Designing an antibody Fv against ribosomal protein uS9

The target is small ribosomal subunit protein uS9 from Thermus thermophilus: MEQYYGTGRRKEAVARVFLRPGNGKVTVNGQDFNEYFQGLVRAVAALEPLRAVDALGHFDAYITVRGGGKSGQIDAIKLGIARALVQYNPDYRAKLKPLGFLTRDARVVERKKYGKHKARRAPQYSKR

The starting Fv, with VH and VL each numbered sequentially: VH: QITLKESGPTLVKPTQTLTLTCTFSGFSLSKSVGIVSWIRQPPGKALEWLASIYFNDAKYYNPSLKSRLTVTKDTSKNQVVLTMTNMDPVDTATYYCARMTFSDGSYWGQGTLVTVSS VL: DIQMTQSPSSLSTSVGDRVTITCRASQDIIDDLAWYQQKPGKAPKLLIYDATKLRSGVASRFSGSGSGTDFTFTISSLQPEDVATYFCQQDFIFPLTFGQGTKLEIK

The two are predicted to dock like this:
């Protein structure tokens, strides 16, 4: 099965994100995304990387999170989704990096407008 | 430059349904992230949140008004629409739409005064 | 629901004075708090978001501090154009809620 993987971390929160081609289903720890986050205003911000590359509704996301509070988990998921998208298509880095979606503090990068990040191999997964 | 403009009737009779439209310029709802909210302010009183709609179409409503409210978006017209049923004179207020972002705060329309009287 | 309690409800002071307005949330909202200025007949104007971040184009005399449940808005040196009503608003969890406002006047 075609699947793309990314991890994200924010403070104590750790997210593991598995993207599969699909129709926009998102689950967190086995629950529907909206049920898991129950009215937290920032929850949908975790999905911004998908919108930024025009992929909203084109992937199903299966997410596990642990540690931290729900706000930290949202930021961890956002980074995990962005990393999984870059594994799917490395060209997405050019859209995601200037928006700050590939750093742990996305708000800092948005101030720098058009900031360039050095190319760097992700060390987490061996793929040939 | 992002702008928001509320439009709709300025006078509504009791029991009628109010429909307000928020039209966006300077960005596309179909490609944007964030939340669009409707907020009202009765003359001389505090702001009251009514409803919000996310870019993924998730919707949230003020619990005290939920049975009377519907929020929708029409990305082809770049609009968000609020419908509020069974209007009453106590609903007289200025109605604002606002776009709330997670990166640089919020953007508000100028508001539209809606008066409910016979 | 999160109640936002703002203090004081009104304040009268002199040009050049330091102004401090406080906002307390009934539960932890981390830093998901905004400060707005509203003049009569106008829409609210965002000054501060995420508790401490100054909105682009807003004068540097305005600042915000705090996290969790206790937040403070400060005008370092009051100017005549700062006469307005100021609101806090939490955007942590629905329903979105606003403080009742602080009416600021010049003596």
């Amino acid at each position: 099965m075609e699947q793309y993987y990314g991890t994200g971390r924010r403070k104590e929160a750790v997210a593991r994100v598995f993207l599969r081609p699909g129709n926009g289903k998102v689950t967190v720890n086995g629950q529907d995304f909206n049920e898991y986050f129950q009215g937290l205003v920032r929850a949908v911000a975790a999905l911004e990387p998908l919108r930024a590359v025009d992929a909203l509704g084109h992937f199903d996301a299966y997410i596990t999170v642990r540690g931290g509070g729900k706000s930290g988990q949202i930021d961890a998921i956002k980074l995990g989704i962005a990393r999984a998208l870059v594994q799917y298509n490395p060209d997405y880095r050019a859209k995601l990096k200037p928006l700050g979606f590939l750093t742990r503090d996305a708000r800092v990068v948005e101030r720098k407008k058009y900031g360039k990040h050095k190319a760097r191999r992700a060390p987490q997964y061996s793929k040939r | 430059q992002i702008t928001l403009k509320e439009s709709g009737p300025t006078l509504v009779k009791p029991t009628q349904t109010l429909t307000l439209t928020c039209t966006f310029s300077g960005f596309s709802l179909s490609k944007s992230v964030g939340i669009v909210s409707w907020i009202r302010q009765p003359p001389g009183k505090a702001l009251e949140w009514l409803a919000s709609i996310y870019f993924n179409d998730a919707k949230y409503y003020n619990p005290s008004l939920k049975s009377r409210l519907t929020v929708t978006k029409d990305t082809s017209k770049n609009q968000v629409v609020l419908t509020m049923t069974n209007m009453d004179p106590v609903d007289t207020a200025t109605y604002y739409c606002a776009r709330m972002t997670f990166s640089d705060g919020s953007y508000w329309g100028q508001g539209t005064l809606v008066t409910v009287s016979s | 629901d999160i109640q936002m309690t703002q203090s004081p409800s009104s304040l009268s002071t002199s040009v050049g004075d330091r102004v401090t307005i406080t906002c307390r949330a009934s539960q932890d909202i981390i830093d998901d708090l905004a400060w707005y200025q509203q003049k009569p007949g106008k829409a609210p104007k965002l000054l501060i978001y995420d508790a401490t971040k100054l909105r682009s184009g807003v004068a540097s005399r305005f600042s915000g501090s705090g996290s969790g449940t206790d937040f403070t808005f400060t005008i370092s040196s009051l100017q005549p154009e700062d006469v307005a009503t100021y609101f806090c608003q939490q955007d942590f969890i629905f329903p979105l809620t606003f403080g009742q406002g602080t009416k600021l006047e010049i003596k």

All structures and binding effects described here are computed predictions, not experimental measurements.

Mutant 1. What comes of leucine in place of VH Asn56, isoleucine in place of VH Met100 and proline in place of VH Ser106? Only the asparagine reaches the target, grazing Val44 and Leu47.

Prediction: It probably ranks lower, so the starting design stays. The leucine meets target Val44, Leu47 and Leu56, but VH Phe55 loses Leu47 and VH Phe102 loses Val44, perhaps offsetting that packing.

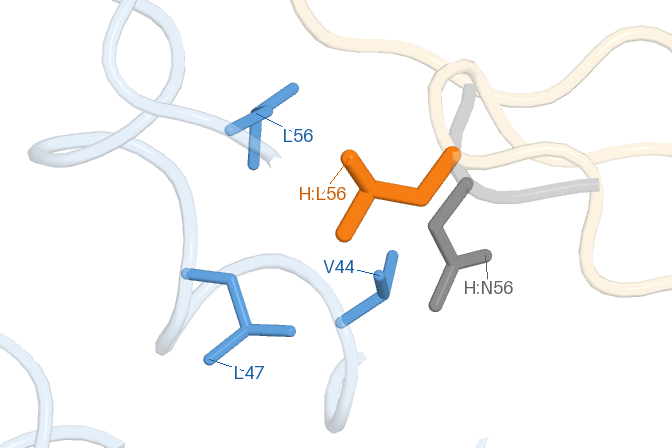
Leucine (orange) in place of VH Asn56 (gray), near target Val44, Leu47 and Leu56 (blue). Dashes in these pictures mark polar contacts in a single prediction; some don't hold up in repeat predictions, and the text doesn't count them.

Mutant 2. What about phenylalanine in place of VH Tyr54, glycine in place of VH Ala58 and threonine in place of VL Phe94? The tyrosine hydrogen-bonds to the target's Val41 backbone, and VL Phe94 covers Gly39 and Val41.

Prediction: A gain, carried forward. The pose shifts, VH Phe54 lies against target Gly39, Val41 and Val44, and VH Asn56 and Tyr60 bond to target Asn34. Losing the hydroxyl may suit this nonpolar patch.

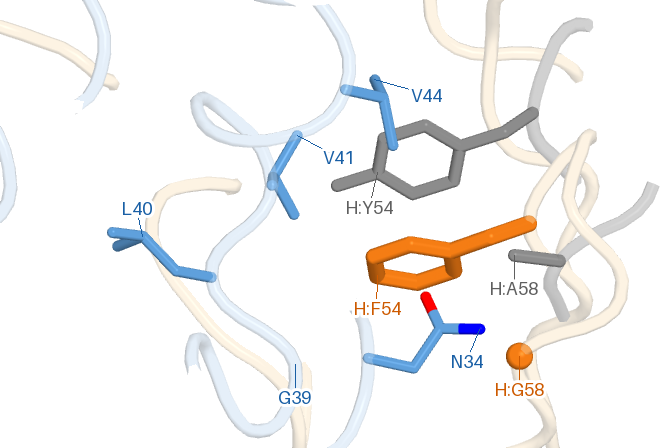
Phenylalanine at VH 54 and glycine at VH 58, near target Asn34, Gly39, Val41 and Val44.

Mutant 3. How do leucine in place of VH Gly58, glutamine in place of VH Tyr60 and tryptophan in place of VH Phe102 fare? The tyrosine bonds to the target backbone at Asn34 and Gly39; the phenylalanine touches Val41 and Val44.

Prediction: A large loss. Tryptophan adds target Arg42 and Ala45, but the pose moves and glutamine makes neither backbone bond, a plausible cost.

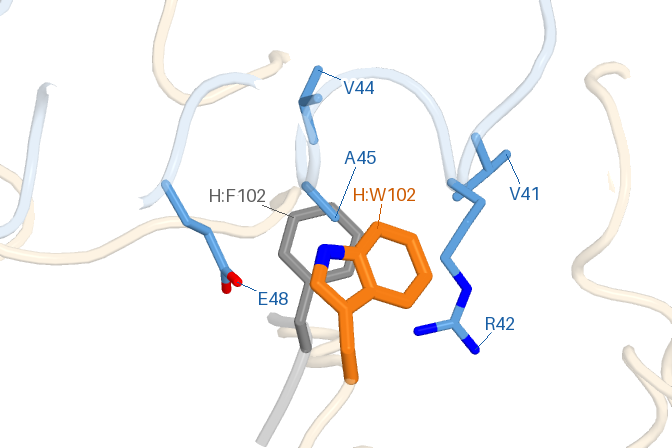
Tryptophan in place of VH Phe102, near target Val41, Arg42, Val44 and Ala45.

Mutant 4. What follows from leucine in place of VH Tyr60, glutamine in place of VL Lys53 and phenylalanine in place of VL Ile93? The tyrosine holds the target backbone, the lysine grazes Arg111 and the isoleucine touches Leu40.

Prediction: It ranks far lower. The new ring spans target Gln38 to Leu40, but VH Phe54 leaves Gly39 and Val41. Leucine cannot replace the tyrosine's hydrogen bonds, which may steady the pose.

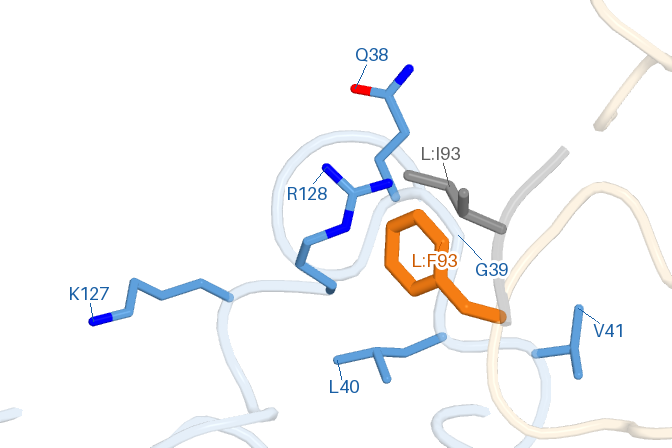
Phenylalanine in place of VL Ile93, near target Gln38, Gly39, Leu40 and Arg128.

Mutant 5. What about lysine in place of VH Phe54, tyrosine in place of VH Phe102, histidine in place of VL Ile30 and glutamate in place of framework VL Tyr49? Both phenylalanines cover target Val41 and Val44, and the isoleucine touches Arg42.

Prediction: This is expected to reduce affinity sharply. In a shifted pose, the lysine bonds to target Asn34 and the glutamate pairs with Arg42, apparently poor compensation for lost hydrophobic cover.

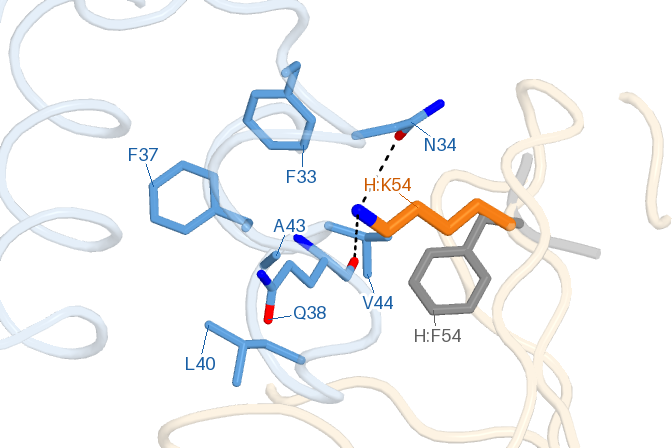
Lysine in place of VH Phe54, near target Asn34, Gln38 and Val44.

Mutant 6. How do valine in place of VH Ile35, leucine in place of VH Asn56 and tyrosine in place of VL Phe92 fare? The isoleucine touches target Val41, the asparagine bonds to Asn34, and the phenylalanine meets Leu40 and Arg42.

Prediction: The mutant ranks higher and becomes the best design so far. As the pose adjusts, leucine settles against target Val26, Phe33 and Leu47 while its backbone still bonds to Asn34. Filling this hydrophobic patch probably contributes.

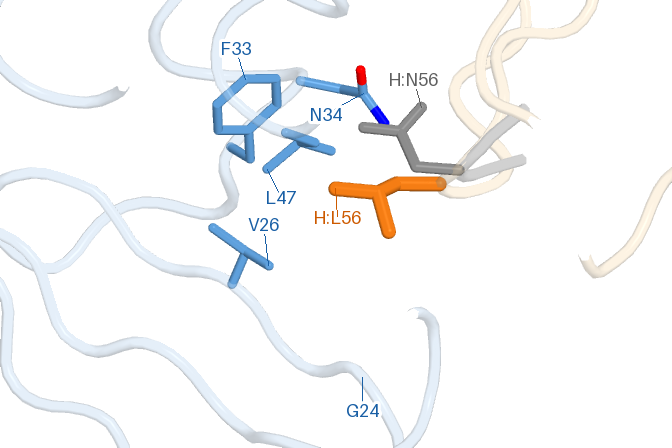
Leucine in place of VH Asn56, near target Val26, Phe33, Asn34 and Leu47.

Mutant 7. What comes of glutamine in place of VH Val33, alanine in place of VH Val35 and isoleucine in place of VL Asp32? VH Val33 touches target Leu47, Glu48 and Leu56, the other valine grazes Val41 and Val44, and the aspartate pairs with Arg42.

Prediction: A large loss. Glutamine leaves both target leucines, and VL 31 and 32 lose their salt bridges to Arg42. A new bridge from VL Asp50 seems insufficient.

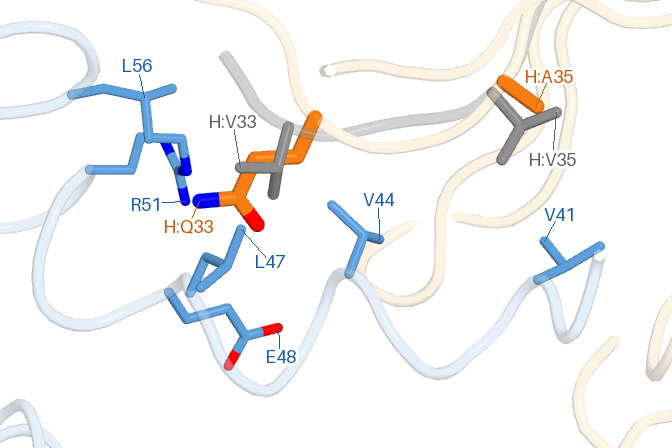
Glutamine at VH 33 and alanine at VH 35, near target Val44, Leu47, Glu48 and Arg51.

Mutant 8. What about asparagine in place of VH Gly58, histidine in place of VH Phe102 and tryptophan in place of VL Ile93? The glycine grazes target Asn34, the phenylalanine touches Ala45, and the isoleucine meets Gly39 and Leu40.

Prediction: It ranks far lower. The modelled complex is too uncertain for contacts to explain why.

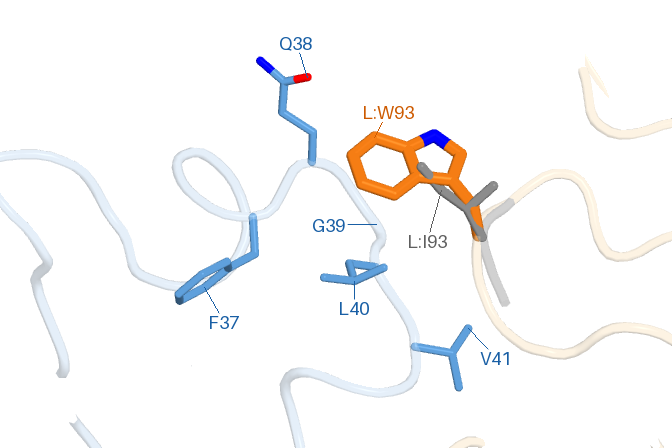
Tryptophan in place of VL Ile93, with target Gln38, Gly39 and Leu40.

Mutant 9. What follows from leucine in place of VH Phe55, asparagine in place of VH Leu56 and valine in place of VL Thr94? The VH pair covers target Val26, Phe33, Leu47 and Leu56; the threonine's backbone bonds to Gly39.

Prediction: A large loss. Valine keeps that bond, but the VH pair retains only Leu47 from its hydrophobic patch, the likelier cause.

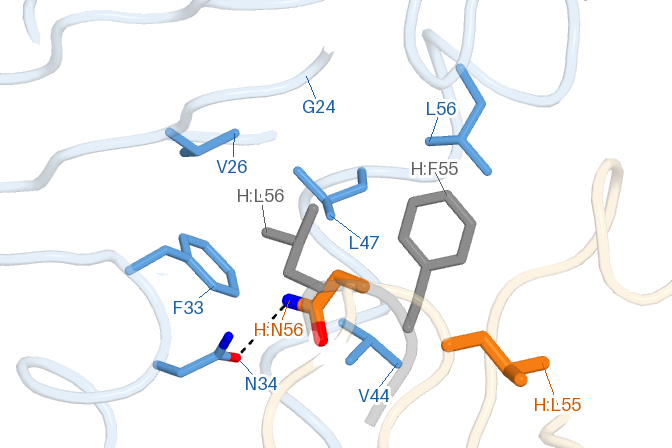
Leucine at VH 55 and asparagine at VH 56, near target Val26, Phe33, Leu47 and Leu56.

Mutant 10. How do serine in place of VH Thr101, phenylalanine in place of VL Leu33 and leucine in place of VL Asp91 fare? Only the aspartate reaches the target, brushing Val41.

Prediction: A slight gain, and all three mutations are kept. The contacts are essentially unchanged and offer no explanation.

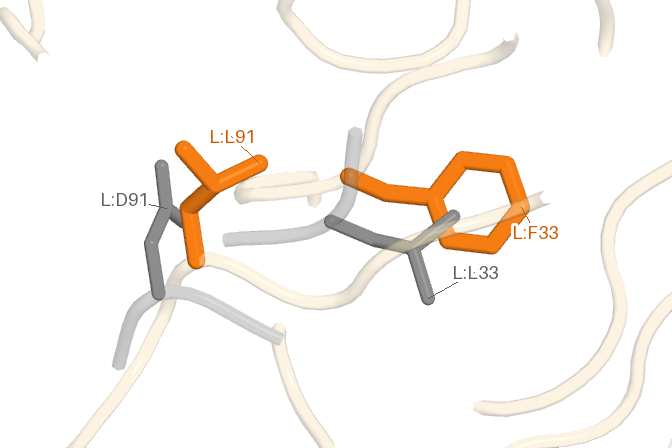
Leucine in place of VL Asp91 and phenylalanine in place of VL Leu33.

Mutant 11. What about asparagine in place of VH Tyr60, phenylalanine in place of VL Ile93 and valine in place of VL Leu96? The tyrosine bonds to target Asn34 and Gly39, the isoleucine touches Gly39 and Leu40, and the leucine brushes Val41.

Prediction: It ranks lower. The VL contacts persist, but asparagine seems too short for the tyrosine's bonds, and VH Phe54 loses target Gly39 and Leu40.

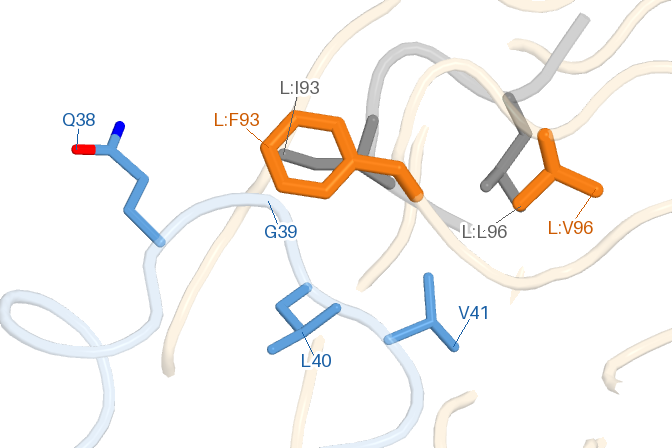
Phenylalanine at VL 93 and valine at VL 96, near target Gly39, Leu40 and Val41.

Mutant 12. What comes of leucine in place of VH Phe55, lysine in place of VL Ile30 and threonine in place of VL Ile93? In order, the old residues touch target Leu47 and Leu56, graze Arg42, and meet Gly39 and Leu40.

Prediction: These are expected to reduce affinity. Threonine bonds to the target's Gly39 backbone, but the leucine misses target Leu56 and VL Asp31 loses Arg42, possibly a poor trade.

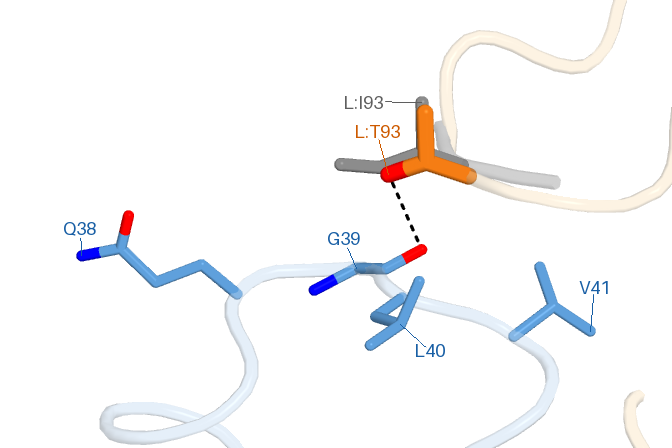
Threonine in place of VL Ile93, near target Gly39 and Leu40.

Mutant 13. Within the third VH binding loop, what about isoleucine in place of Met100, proline in place of Ser103, glutamate in place of Asp104 and proline in place of Ser106? None of the old residues contacts the target consistently.

Prediction: A gain, giving a new best design so far. The isoleucine reaches target Val41, and VH Val35 meets Val44. The prolines may also stiffen the loop, though the contributions cannot be separated.

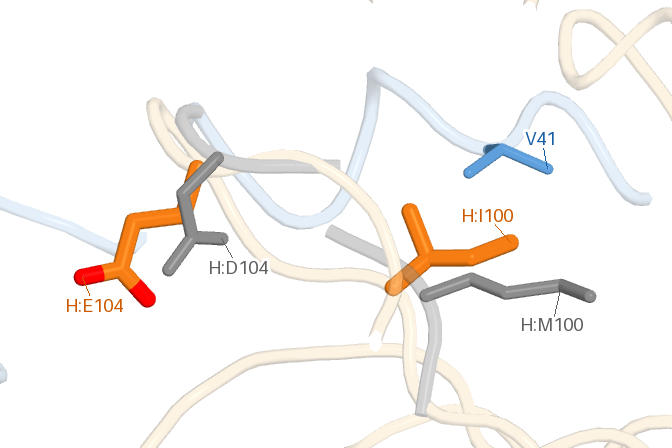
Isoleucine at VH 100 and glutamate at VH 104, with target Val41.

Mutant 14. How do glutamine in place of VH Asp57, tyrosine in place of VL Ile30 and phenylalanine in place of VL Ile93 fare? The first two positions graze target Asn34 and Ser71 respectively; the third touches Gly39 and Leu40.

Prediction: A loss, which the contacts do not explain. The tyrosine adds bonds to the target backbone from Pro123 to Tyr125, and VL Asp31 pairs with target Arg128.

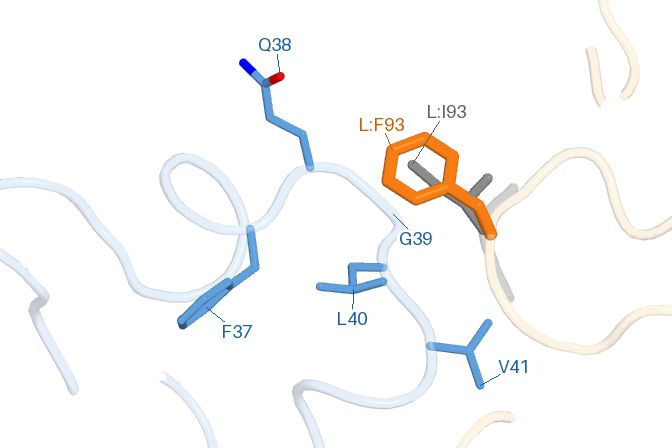
Phenylalanine in place of VL Ile93, near target Gln38, Gly39 and Leu40.

Mutant 15. What follows from tryptophan in place of VH Phe54, isoleucine in place of VH Phe55 and serine in place of VH Gly58? The phenylalanines cover target Gly39 to Val41, Val44 and Leu56; the glycine grazes Asn34.

Prediction: It ranks far lower. Serine bonds to target Asn34, but tryptophan keeps only the valines, isoleucine disengages, and VH Leu56 loses target Val26 and Phe33. The altered shapes may unseat this loop.

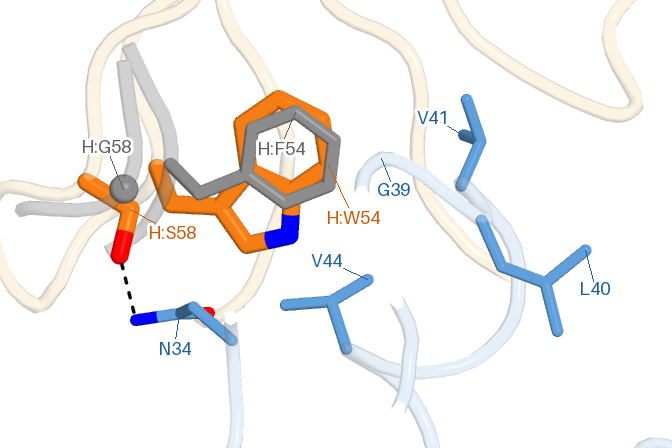
Tryptophan at VH 54 and serine at VH 58, near target Asn34, Val41 and Val44.

Mutant 16. What about histidine in place of VH Asp57, glutamine in place of VH Phe102 and aspartate in place of VL Ile30? The phenylalanine covers target Val41, Arg42, Val44 and Ala45; the others make only glancing contact.

Prediction: A loss. Glutamine merely brushes target Ala45 and Glu48, and VH Ile100 leaves Val41, suggesting this helical surface prefers a nonpolar ring.

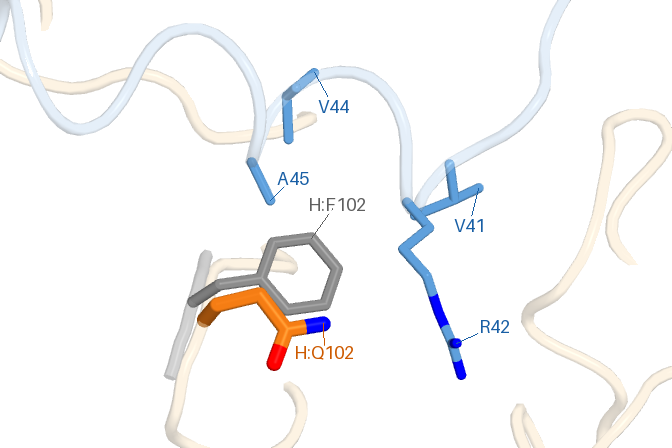
Glutamine in place of VH Phe102, near target Val41, Arg42, Val44 and Ala45.

Mutant 17. In VH, what comes of alanine in place of Gly34, tyrosine in place of Phe54, histidine in place of Phe55 and asparagine in place of Leu56? The glycine grazes target Val44; the others cover the hydrophobic surface around Val41 and Leu47.

Prediction: This is expected to reduce affinity. Tyrosine adds a bond to target Gly39, but asparagine gives up Val26, Phe33 and Leu47, probably the greater effect.

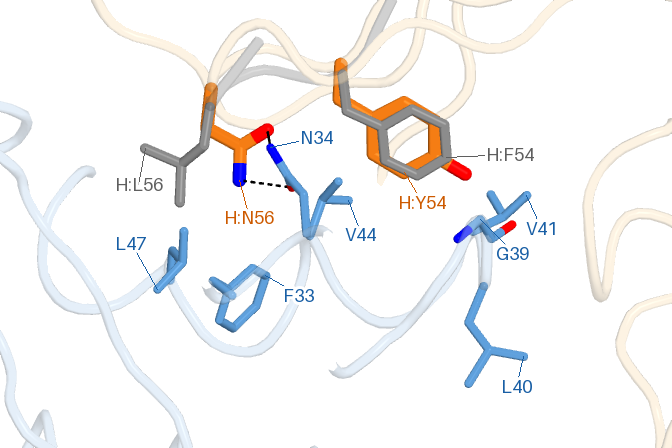
Tyrosine at VH 54 and asparagine at VH 56, near target Phe33, Asn34, Gly39 and Leu47.

Mutant 18. How do serine in place of VH Gly58, isoleucine in place of VL Leu91 and glutamate in place of VL Thr94 fare? The glycine grazes target Asn34, the leucine brushes Val41, and the threonine bonds to Gly39.

Prediction: About level, and the mutations are not kept. Serine rests against target Asn34, and the Gly39 bond survives, presumably because it uses only backbone atoms.

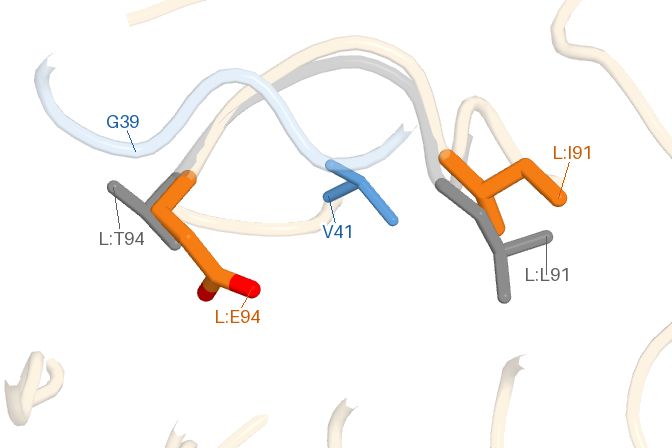
Glutamate at VL 94 and isoleucine at VL 91, near target Gly39 and Val41.

Mutant 19. What about isoleucine in place of VH Val35, leucine in place of VH Phe55 and alanine in place of VH Gly58? The old residues respectively touch target Val44, Leu56 and, faintly, Asn34.

Prediction: It ranks lower. Isoleucine adds target Val41 and leucine moves to Val44 and Leu47, but VH Phe54 loses Leu40 and Val44, and VH Leu56 its Asn34 bond. The new packing may displace its neighbors.

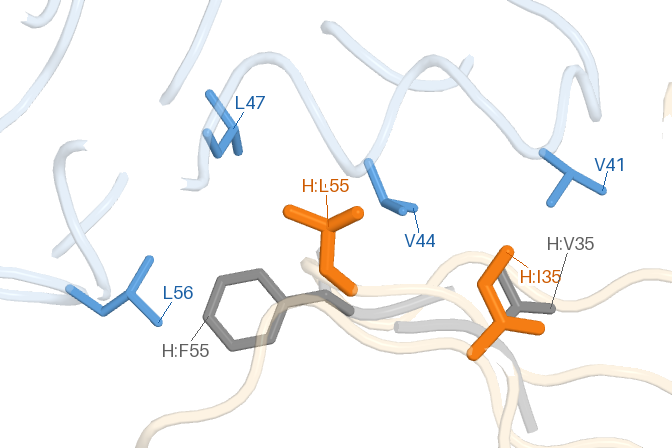
Leucine at VH 55 and isoleucine at VH 35, near target Val41, Val44, Leu47 and Leu56.

The best design overall is mutant 13, which builds on mutants 2, 6 and 10 and ranks far higher than the start, with a confidently predicted interface: VH: QITLKESGPTLVKPTQTLTLTCTFSGFSLSKSVGVVSWIRQPPGKALEWLASIFFLDGKYYNPSLKSRLTVTKDTSKNQVVLTMTNMDPVDTATYYCARISFPEGPYWGQGTLVTVSS VL: DIQMTQSPSSLSTSVGDRVTITCRASQDIIDDFAWYQQKPGKAPKLLIYDATKLRSGVASRFSGSGSGTDFTFTISSLQPEDVATYFCQQLYITPLTFGQGTKLEIK

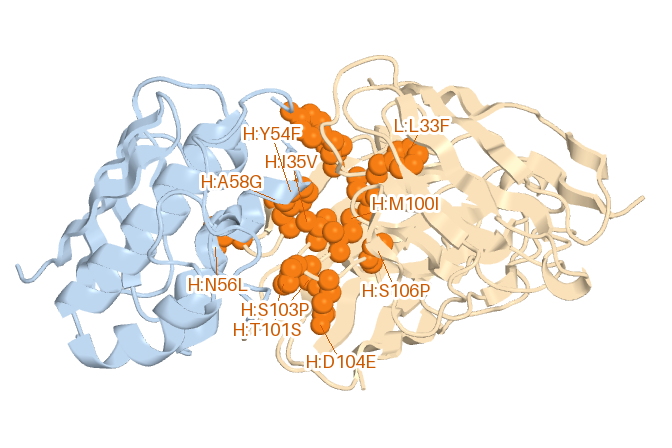
The final complex, with the target pale blue, the binder pale orange and mutated side chains as orange spheres.

The predictions favor hydrophobic cover of two target patches. VH Val35, Phe54, Ile100 and Phe102 surround target Val41 and Val44, while VH Val33, Phe55 and Leu56 cover target Val26, Phe33, Leu47 and Leu56. Context matters: all three mutations of mutant 1, a probable loss, appear in the best design.

The favored polar contacts are specific. VH Tyr60 bonds to the target backbone at Asn34 and Gly39, and acidic VL Asp32 and Asp50 pair with target Arg42. VL 92 and 94 bond through their backbones, with position 94 accepting varied side chains.

The predictions argue against polar residues on the hydrophobic patches and against replacing VH Phe55, Tyr60, Phe102 or VL Ile93. Every mutant altering one of those four ranks lower, though always alongside other mutations. Larger rings and extra contacts with the target's C-terminal tail bring no dependable predicted gain.